Engineer: The surface this nanobody covers is a helical patch on a LysR-family transcriptional regulator from Heliorestis, with leucines set among charged side chains.

The target sequence is MNFNQLKVFCLVAEVKSFSKAAKLAHLTQPAISSQIQSLESTLGATLFTRTSTGVYLTDAGQVAHHYIKKMLLIQEELNDQLRLHDQYLP

The starting nanobody is QVQLVESGGGSVQAGGSLRLSCAASGNTSSLYAMGWFRQGPGKEREGVASIKISSGITYYTDSVKGRFTISQDNAKNTIYLQMNSLKPEDTAMYFCAGLSDYSYYLFYLEDYGYWGRGTQVTVSS

Computed backbone of the complex, before any changes:
């Protein structure tokens, strides 16, 4: 599990489309699908329902979405705090 | 809740400059990002520039890079859009928007929960 997979997961959840997520992330649709499948395997849960009419979060996907957004906010805070530390404590 | 109020729109000749302001009030500590969107006549609303509030990292759509600058004054809970070298195609209603949660794509307007009423920018040739 890596942060790129988590970001791709959030993007797919936001736009509800693998093809649209691929365009926005500058990735191919198979690459997006592969990253989601790897994340699902690691978490031991199916996060999306993939139908001919659209992409939807499962119940597990809703839970994962809530916590993954928190994880990504914490990662950004870490990077920001380290940047401010370098800026003020040369 | 967050309230957003834009100002600074107006009419200008091509090549001119304008500076937009957006003051945020209410629960502003909840904001992850703020941005400017615009909607030209007969067009869909599109992203222009955005800024992550805590880091100050800025993002621009390709059509405005090098001409527009987004900035913030956190003490006043205000963001700005400095628009230089304006072109007739920049004519649009400009909207300030606020985002209170993580989002990967900062120009995806459906993620933004707070919107101002907009301010008109008109660029004459």
């Amino acid at each position: 599990m890596n942060f790129n997979q988590l970001k791709v997961f959030c993007l797919v959840a936001e736009v509800k489309s693998f093809s649209k997520a691929a365009k926005l992330a500058h990735l191919t649709q198979p690459a997006i699908s592969s990253q989601i499948q790897s994340l699902e395997s690691t978490l031991g849960a199916t996060l999306f329902t993939r139908t001919s009419t659209g992409v939807y979060l499962t119940d597990a996907g809703q839970v994962a979405h809530h916590y993954i957004k928190k994880m990504l906010l914490i990662q950004e805070e870490l990077n920001d705090q380290l940047r401010l530390h370098d800026q003020y404590l040369p | 809740q967050v309230q957003l109020v834009e100002s600074g729109g107006g009419s200008v000749q091509a090549g001119g400059s304008l500076r937009l302001s957006c003051a945020a009030s209410g629960n502003t500590s909840s904001l992850y990002a703020m941005g400017w969107f615009r909607q030209g006549p007969g067009k869909e609303r599109e992203g222009v520039a955005s800024i992550k509030i805590s880091s100050g990292i800025t993002y621009y759509t390709d059509s405005v890079k090098g001409r527009f600058t987004i900035s913030q004054d956190n003490a006043k809970n205000t963001i700005y859009l400095q628009m230089n070298s304006l072109k007739p195609e920049d004519t649009a209603m400009y909207f300030c928007a606020g985002l209170s949660d993580y989002s990967y794509y900062l120009f995806y307007l459906e993620d933004y929960g707070y919107w101002g009423r907009g301010t008109q920018v008109t660029v004459s040739s």

How do they meet?

Analyst: Every structure here is computed, and every verdict on binding comes from a prediction, not a measurement. Numbering runs sequentially along each chain, with no antibody scheme. The binder's CDR3 lies across the patch, while its CDR1 and CDR2 approach the side around target E76.

Engineer: Would Y102F with Y104L in the binder help or hurt the interaction?

Analyst: Hurt badly, by prediction. In CDR3, Y102 rests against target C10, K69, L72, L73 and E76. Y104 lies against target K7 and L11, with a backbone hydrogen bond to target E14. The mutant has no reliable placement, so the blame can't be divided. The starting design remains the baseline.

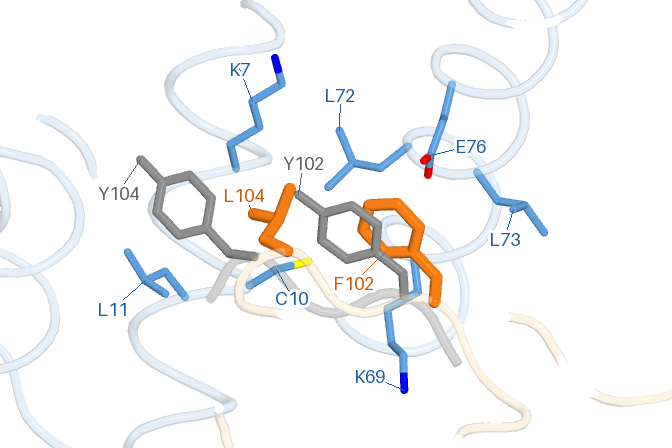
Y102F and Y104L, old side chains gray and new ones orange, with target residues including L11 and L73 in blue. Only one of the repeated predictions is pictured each time, with dashes for its possible hydrogen bonds; some don't hold up in repeat predictions, and the text doesn't count them.

Engineer: Suppose someone swaps in S54R and Y104E. Is that an upgrade?

Analyst: Yes, a predicted upgrade, and both enter the baseline. E104 keeps the tyrosine's contacts and adds target C10, which binder Y102 gives up. A negative charge may suit the neighborhood of target K7. In CDR2, S54 hydrogen-bonds to target D80, whereas R54 only grazes it. Either mutation could supply the gain.

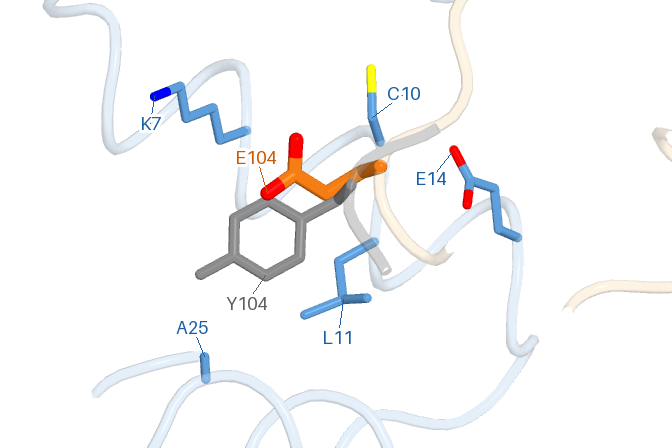
Y104E beside target K7, C10, L11 and E14.

Engineer: Do Y105K and Y108E weaken or strengthen binding?

Analyst: They weaken predicted binding sharply. In the baseline's CDR3, Y105 covers target V15 and L24 and makes a backbone hydrogen bond to target E14. Y108 leans on that glutamate and hydrogen-bonds to target K16. The mutant finds no convincing fit, perhaps because lysine is a poor cover for nonpolar residues and the new glutamate faces another.

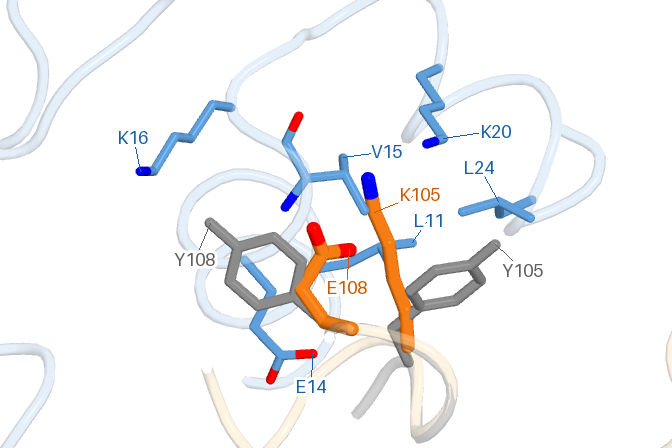
Y105K and Y108E laid onto the baseline's pose, near target E14, V15, K16 and L24.

Engineer: Do Y102R and Y105D undermine what the baseline does well?

Analyst: Yes, severely in the model, which can't place the mutant with confidence. Both tyrosines cover target leucines, L72 and L73 for Y102 and L24 for Y105. Charged groups are costly to remove from water, so they probably suit those surfaces poorly.

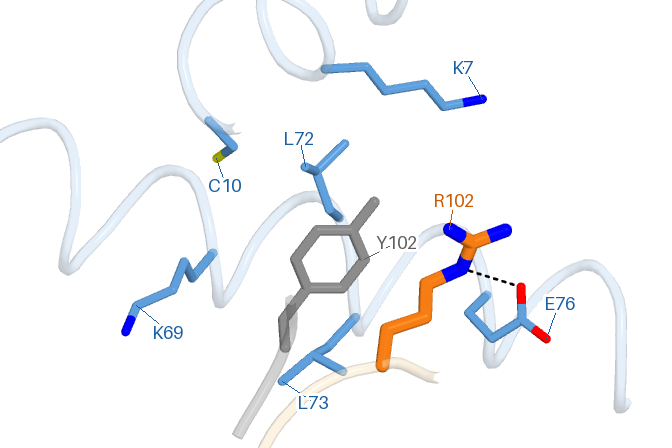
Y102R near target K69, L72, L73 and E76.

Engineer: Would Y102R help or hurt alongside D111P?

Analyst: Hurt, the prediction says. R102 keeps target L72 and L73 and forms a salt bridge with target E76, but leaves target K69. In CDR3, P111 removes a negative charge close to target E14 yet makes no lasting contact, and binder Y108 loses its packing there. The new bridge apparently can't offset the losses.

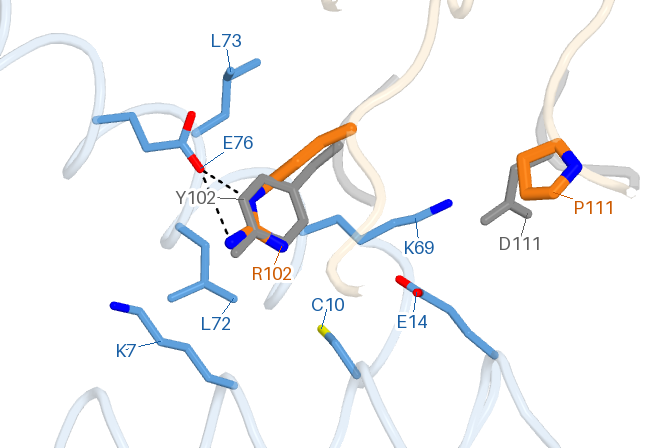
Y102R and D111P with target E14, L72, L73 and E76.

Engineer: Suppose R54L and Y105R go in. Is that an upgrade for binding?

Analyst: No, a large predicted downgrade, with no dependable bound arrangement. R54 has only a glancing contact with target D80 to lose, while Y105 covers target V15 and L24. That makes the charge at 105 the likelier culprit, though this pair can't prove it.

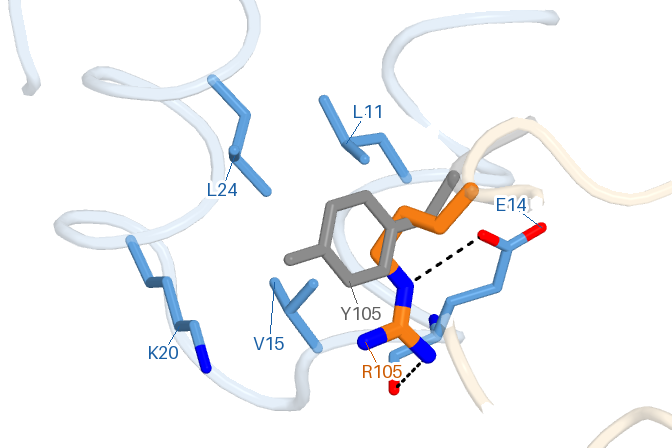
Y105R near target E14, V15 and L24.

Engineer: Do D101W and Y105L weaken or strengthen binding?

Analyst: They weaken it greatly in the prediction, and the binder's position becomes uncertain. D101 in CDR3 forms a salt bridge with target K69, which tryptophan can't do. Leucine keeps 105 nonpolar, but may not replace a broad ring over target V15 and L24.

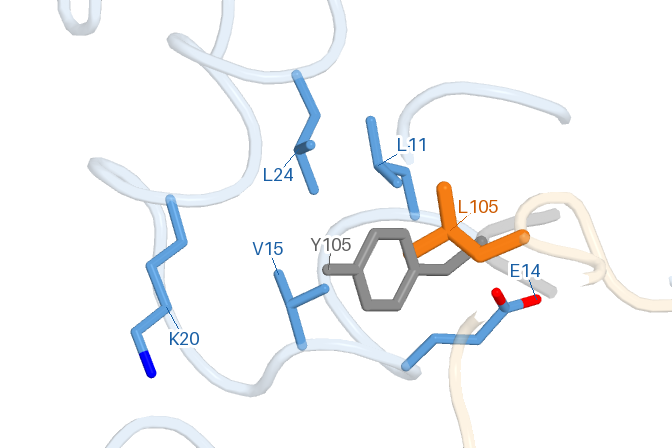
Y105L near target L11, V15 and L24.

Engineer: Do Y102W and D111N undermine the baseline?

Analyst: Yes, the computed setback is large. W102 touches target C10, K69, L72 and L73 but loses E76. N111 brushes target E14 without the aspartate's like charge, and binder Y108 gains target V15. These contacts don't explain so steep a fall.

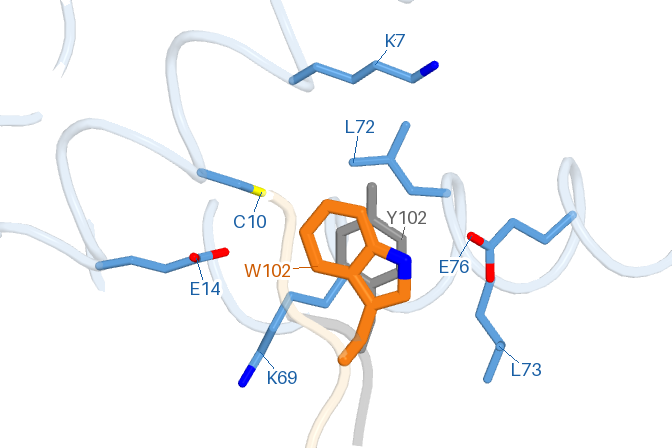
Y102W among target C10, K69, L72, L73 and E76.

Engineer: Would S103A with Y108L help or hurt?

Analyst: Help, by prediction, and both are carried forward. In CDR3, S103's hydrogen bond to target E14 gives way to a light touch from alanine. L108 still rests on that glutamate but lacks the tyrosine's hydrogen bond to target K16, and binder E110 loses its salt bridge to the same lysine. The contacts don't account for the gain, but those polar links seem dispensable.

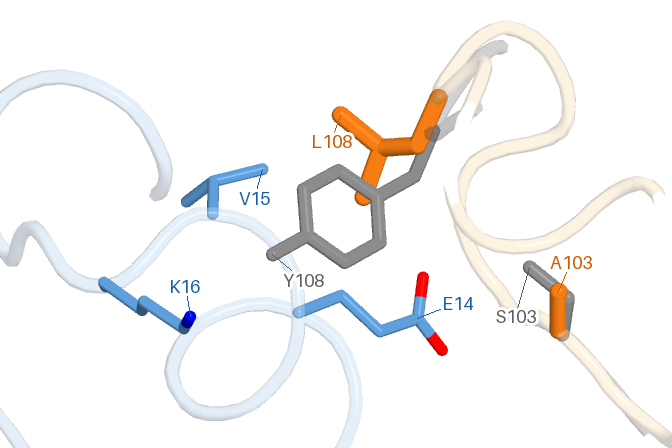
Y108L and S103A beside target E14, V15 and K16.

Engineer: Would swapping in Y102F and Y105W be an upgrade?

Analyst: No, a predicted downgrade. F102 keeps target K69, L72 and L73 and adds C10. Y105 now covers just target L24, and W105 adds target L11 while preserving the backbone hydrogen bond. Binder D101, however, stops packing against target K69. Touching more residues needn't mean fitting better.

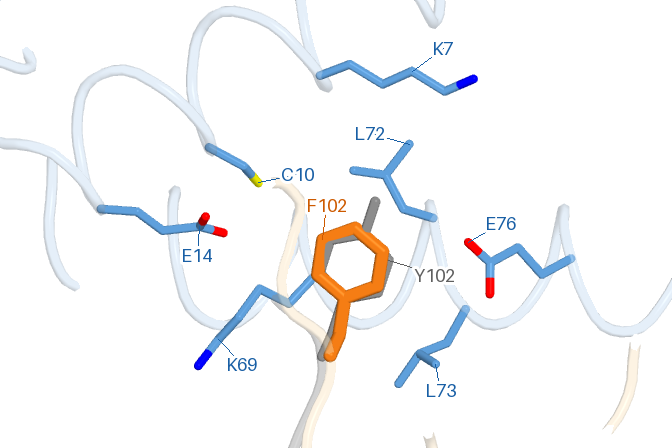
Y102F among target C10, K69, L72 and L73.

Engineer: Do Y32L and Y102E weaken or strengthen binding?

Analyst: They weaken modelled binding drastically, leaving no trustworthy placement. Y32 in CDR1 lies against target L73 and E76 and hydrogen-bonds to the latter, which a leucine side chain can't do. Glutamate at 102 would bring negative charge beside the target's leucines and E76, plausibly a second penalty.

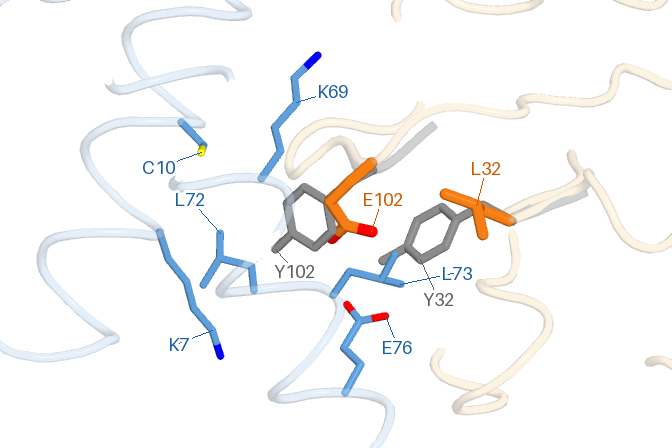
Y102E and Y32L near target L72, L73 and E76.

Engineer: Do K52N and E104Y undermine what already works?

Analyst: Yes, they're predicted to. In CDR2, K52's salt bridge with target E76 becomes a hydrogen bond from asparagine. The restored Y104 keeps target L11 and the backbone hydrogen bond, but lacks the glutamate's contacts with target K7 and C10. Both losses may contribute.

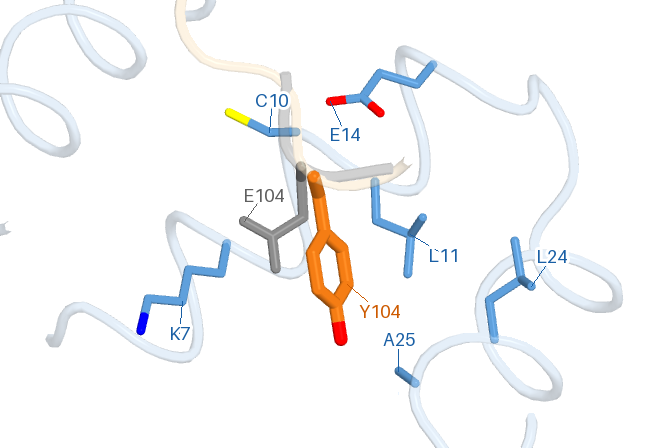
E104Y beside target K7, C10, L11 and E14.

Engineer: Would Y32H with Y102F help or hurt?

Analyst: Hurt considerably, in the model. H32 retains target L73 and the hydrogen bond to target E76, though it no longer packs against that glutamate. F102 keeps the tyrosine's partners and adds target C10 and E76. Such modest shifts leave the size of the drop unexplained.

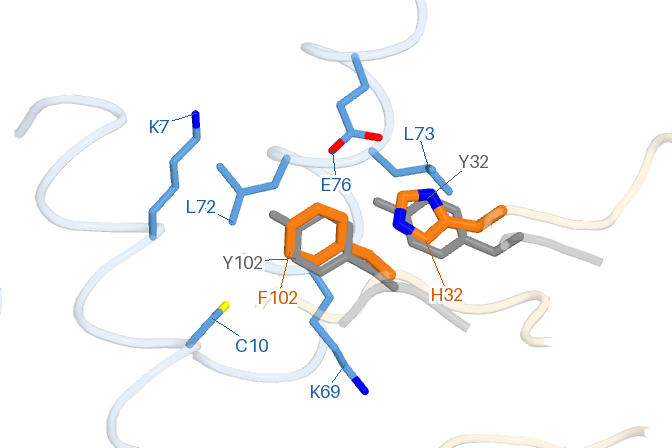
Y102F and Y32H with target C10, L73 and E76.

Engineer: Suppose the mutations are Y102H and A103V. Is that an upgrade?

Analyst: No, a computed downgrade. H102 holds target K69 and L72 but loses L73, perhaps because its ring is smaller and more polar. V103, like alanine, only skims target E14. Binder D101 loses its packing against target K69, and as one like-charge pairing disappears, binder D111 with target E14, another appears, binder E104 with target E76.

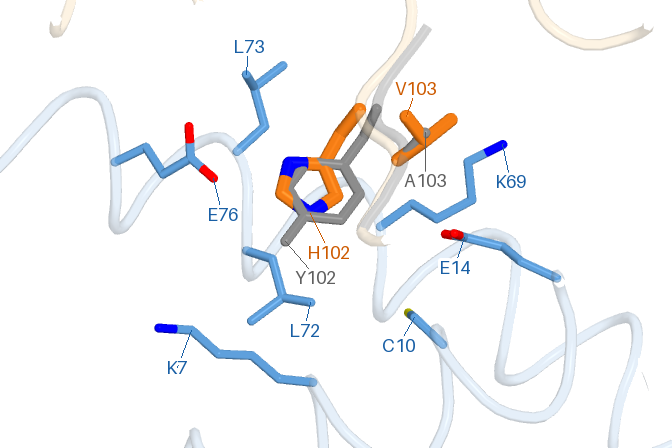
Y102H and A103V near target E14, K69, L72 and L73.

Engineer: Do Y32R and Y105F weaken or strengthen binding?

Analyst: They weaken predicted binding by a wide margin. R32 keeps target L73 but loses both packing and hydrogen bonding with target E76, despite its complementary charge. F105 adds target L11 and V15 to the tyrosine's contacts, and binder Y102 picks up target E76. The loss at 32 may outweigh those additions.

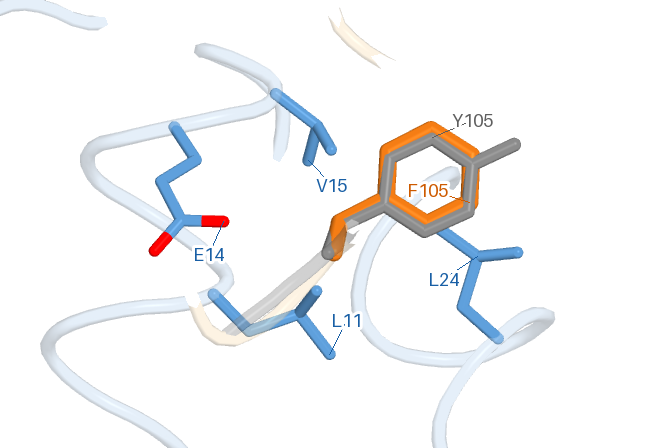
Y105F beside target L11, E14, V15 and L24.

Engineer: Do D101F and E104D undermine the baseline?

Analyst: Yes, heavily, and the prediction settles on no clear binding position. Phenylalanine can't keep D101's salt bridge to target K69. Aspartate preserves the charge at 104 but is one carbon shorter, so it may not reach across target K7, C10 and L11.

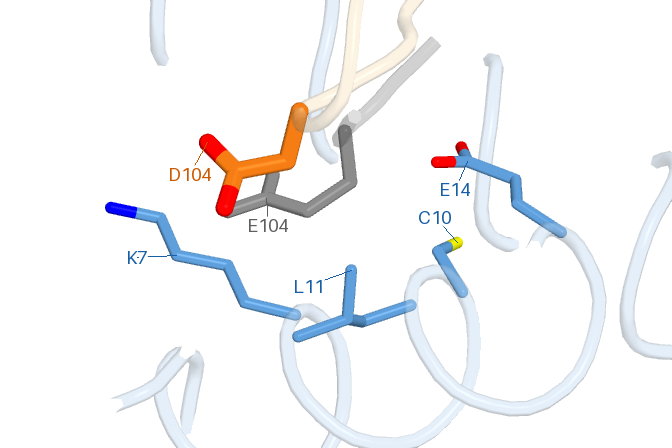
E104D near target K7, C10, L11 and E14.

Engineer: Would Y32N with Y102W help or hurt?

Analyst: Hurt a great deal, as modelled. N32 keeps target L73 but lets go of target E76, and binder K52 loses its salt bridge there too. W102 and binder R54 both gain packing against that glutamate, which seems a poor substitute for the polar bonds.

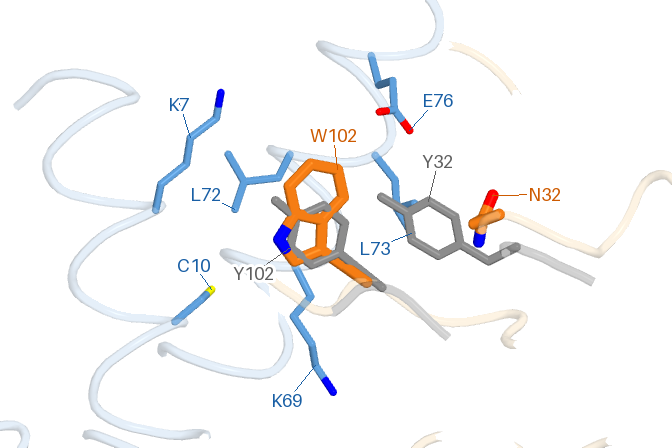
Y102W and Y32N with target K69, L72, L73 and E76.

Engineer: Suppose someone swaps in E110D and D111N. Is that an upgrade?

Analyst: Yes, a predicted upgrade, and both join the baseline. D111 holds a negative charge near target E14, whereas the similarly sized, neutral N111 hydrogen-bonds to it. CDR3 position 110 has no stable target contact before or after. Trading repulsion for a bond is the likely reason, though the two mutations aren't separated.

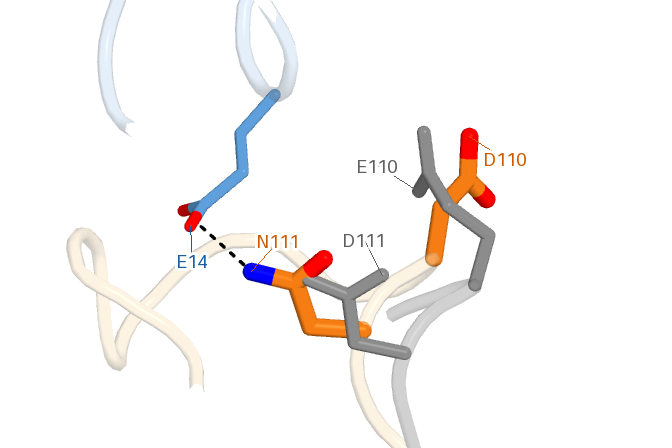
D111N and E110D with target E14.

Engineer: Do I53T and F107L weaken or strengthen binding?

Analyst: Neither; predicted binding is about steady, so the baseline stays. Position 53 in CDR2 and position 107 in CDR3 make no persistent target contact in either form. Binder Y105 gains packing against target V15, and binder N111 against target E14, without evident benefit.

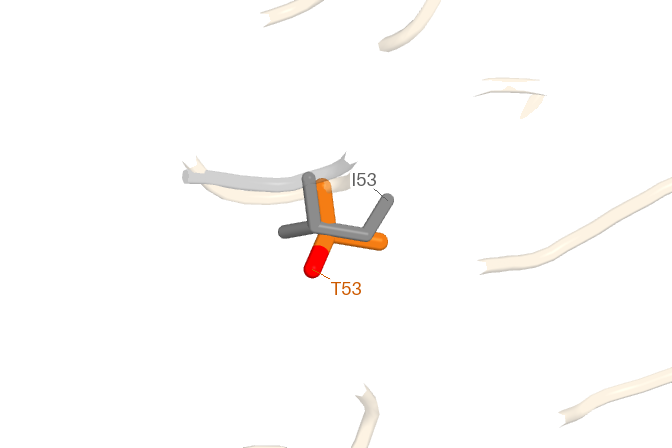
I53T, with no target residue close enough to be drawn.

Engineer: Which design comes out best overall?

Analyst: The one carrying S54R, S103A, Y104E, Y108L, E110D and D111N. Its predicted binding is far better than the start's, and its interface is confidently modelled, with binder R54 now forming a salt bridge to target E77.

Its sequence is QVQLVESGGGSVQAGGSLRLSCAASGNTSSLYAMGWFRQGPGKEREGVASIKIRSGITYYTDSVKGRFTISQDNAKNTIYLQMNSLKPEDTAMYFCAGLSDYAEYLFLLDNYGYWGRGTQVTVSS

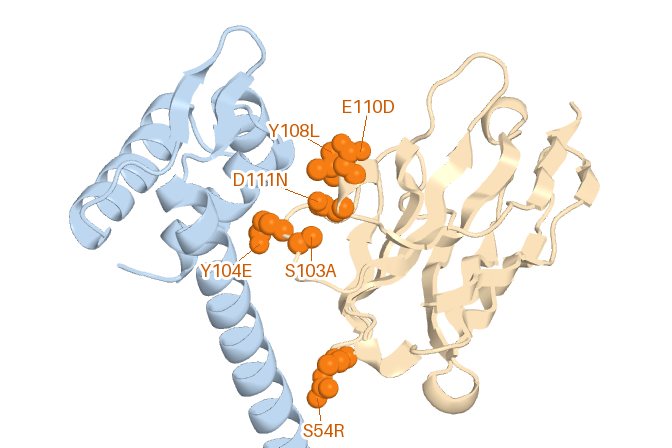
The whole final complex, target pale blue and binder pale orange, with side chains that differ from the start as orange spheres.

Engineer: What does this target want from a binder?

Analyst: The predictions favor tyrosines over its leucines: Y32 on target L73, Y102 on target L72 and L73, and Y105 on target L24. Every mutant replacing one of them fares worse, even with another aromatic, although mutations always come in pairs, so individual roles are inferred.

Around those rings, the predictions favor complementary partners: K52 and Y32 for target E76, R54 for target E77, D101 for target K69, and E104 beside target K7, C10 and L11. Near target E14 they favor neutral side chains, with a small A103, a nonpolar L108 and a hydrogen-bonding N111, plus backbone bonds at 104 and 105. They argue against charges in place of the three tyrosines, bulky aromatics at 101, and giving up the polar bonds to target E76.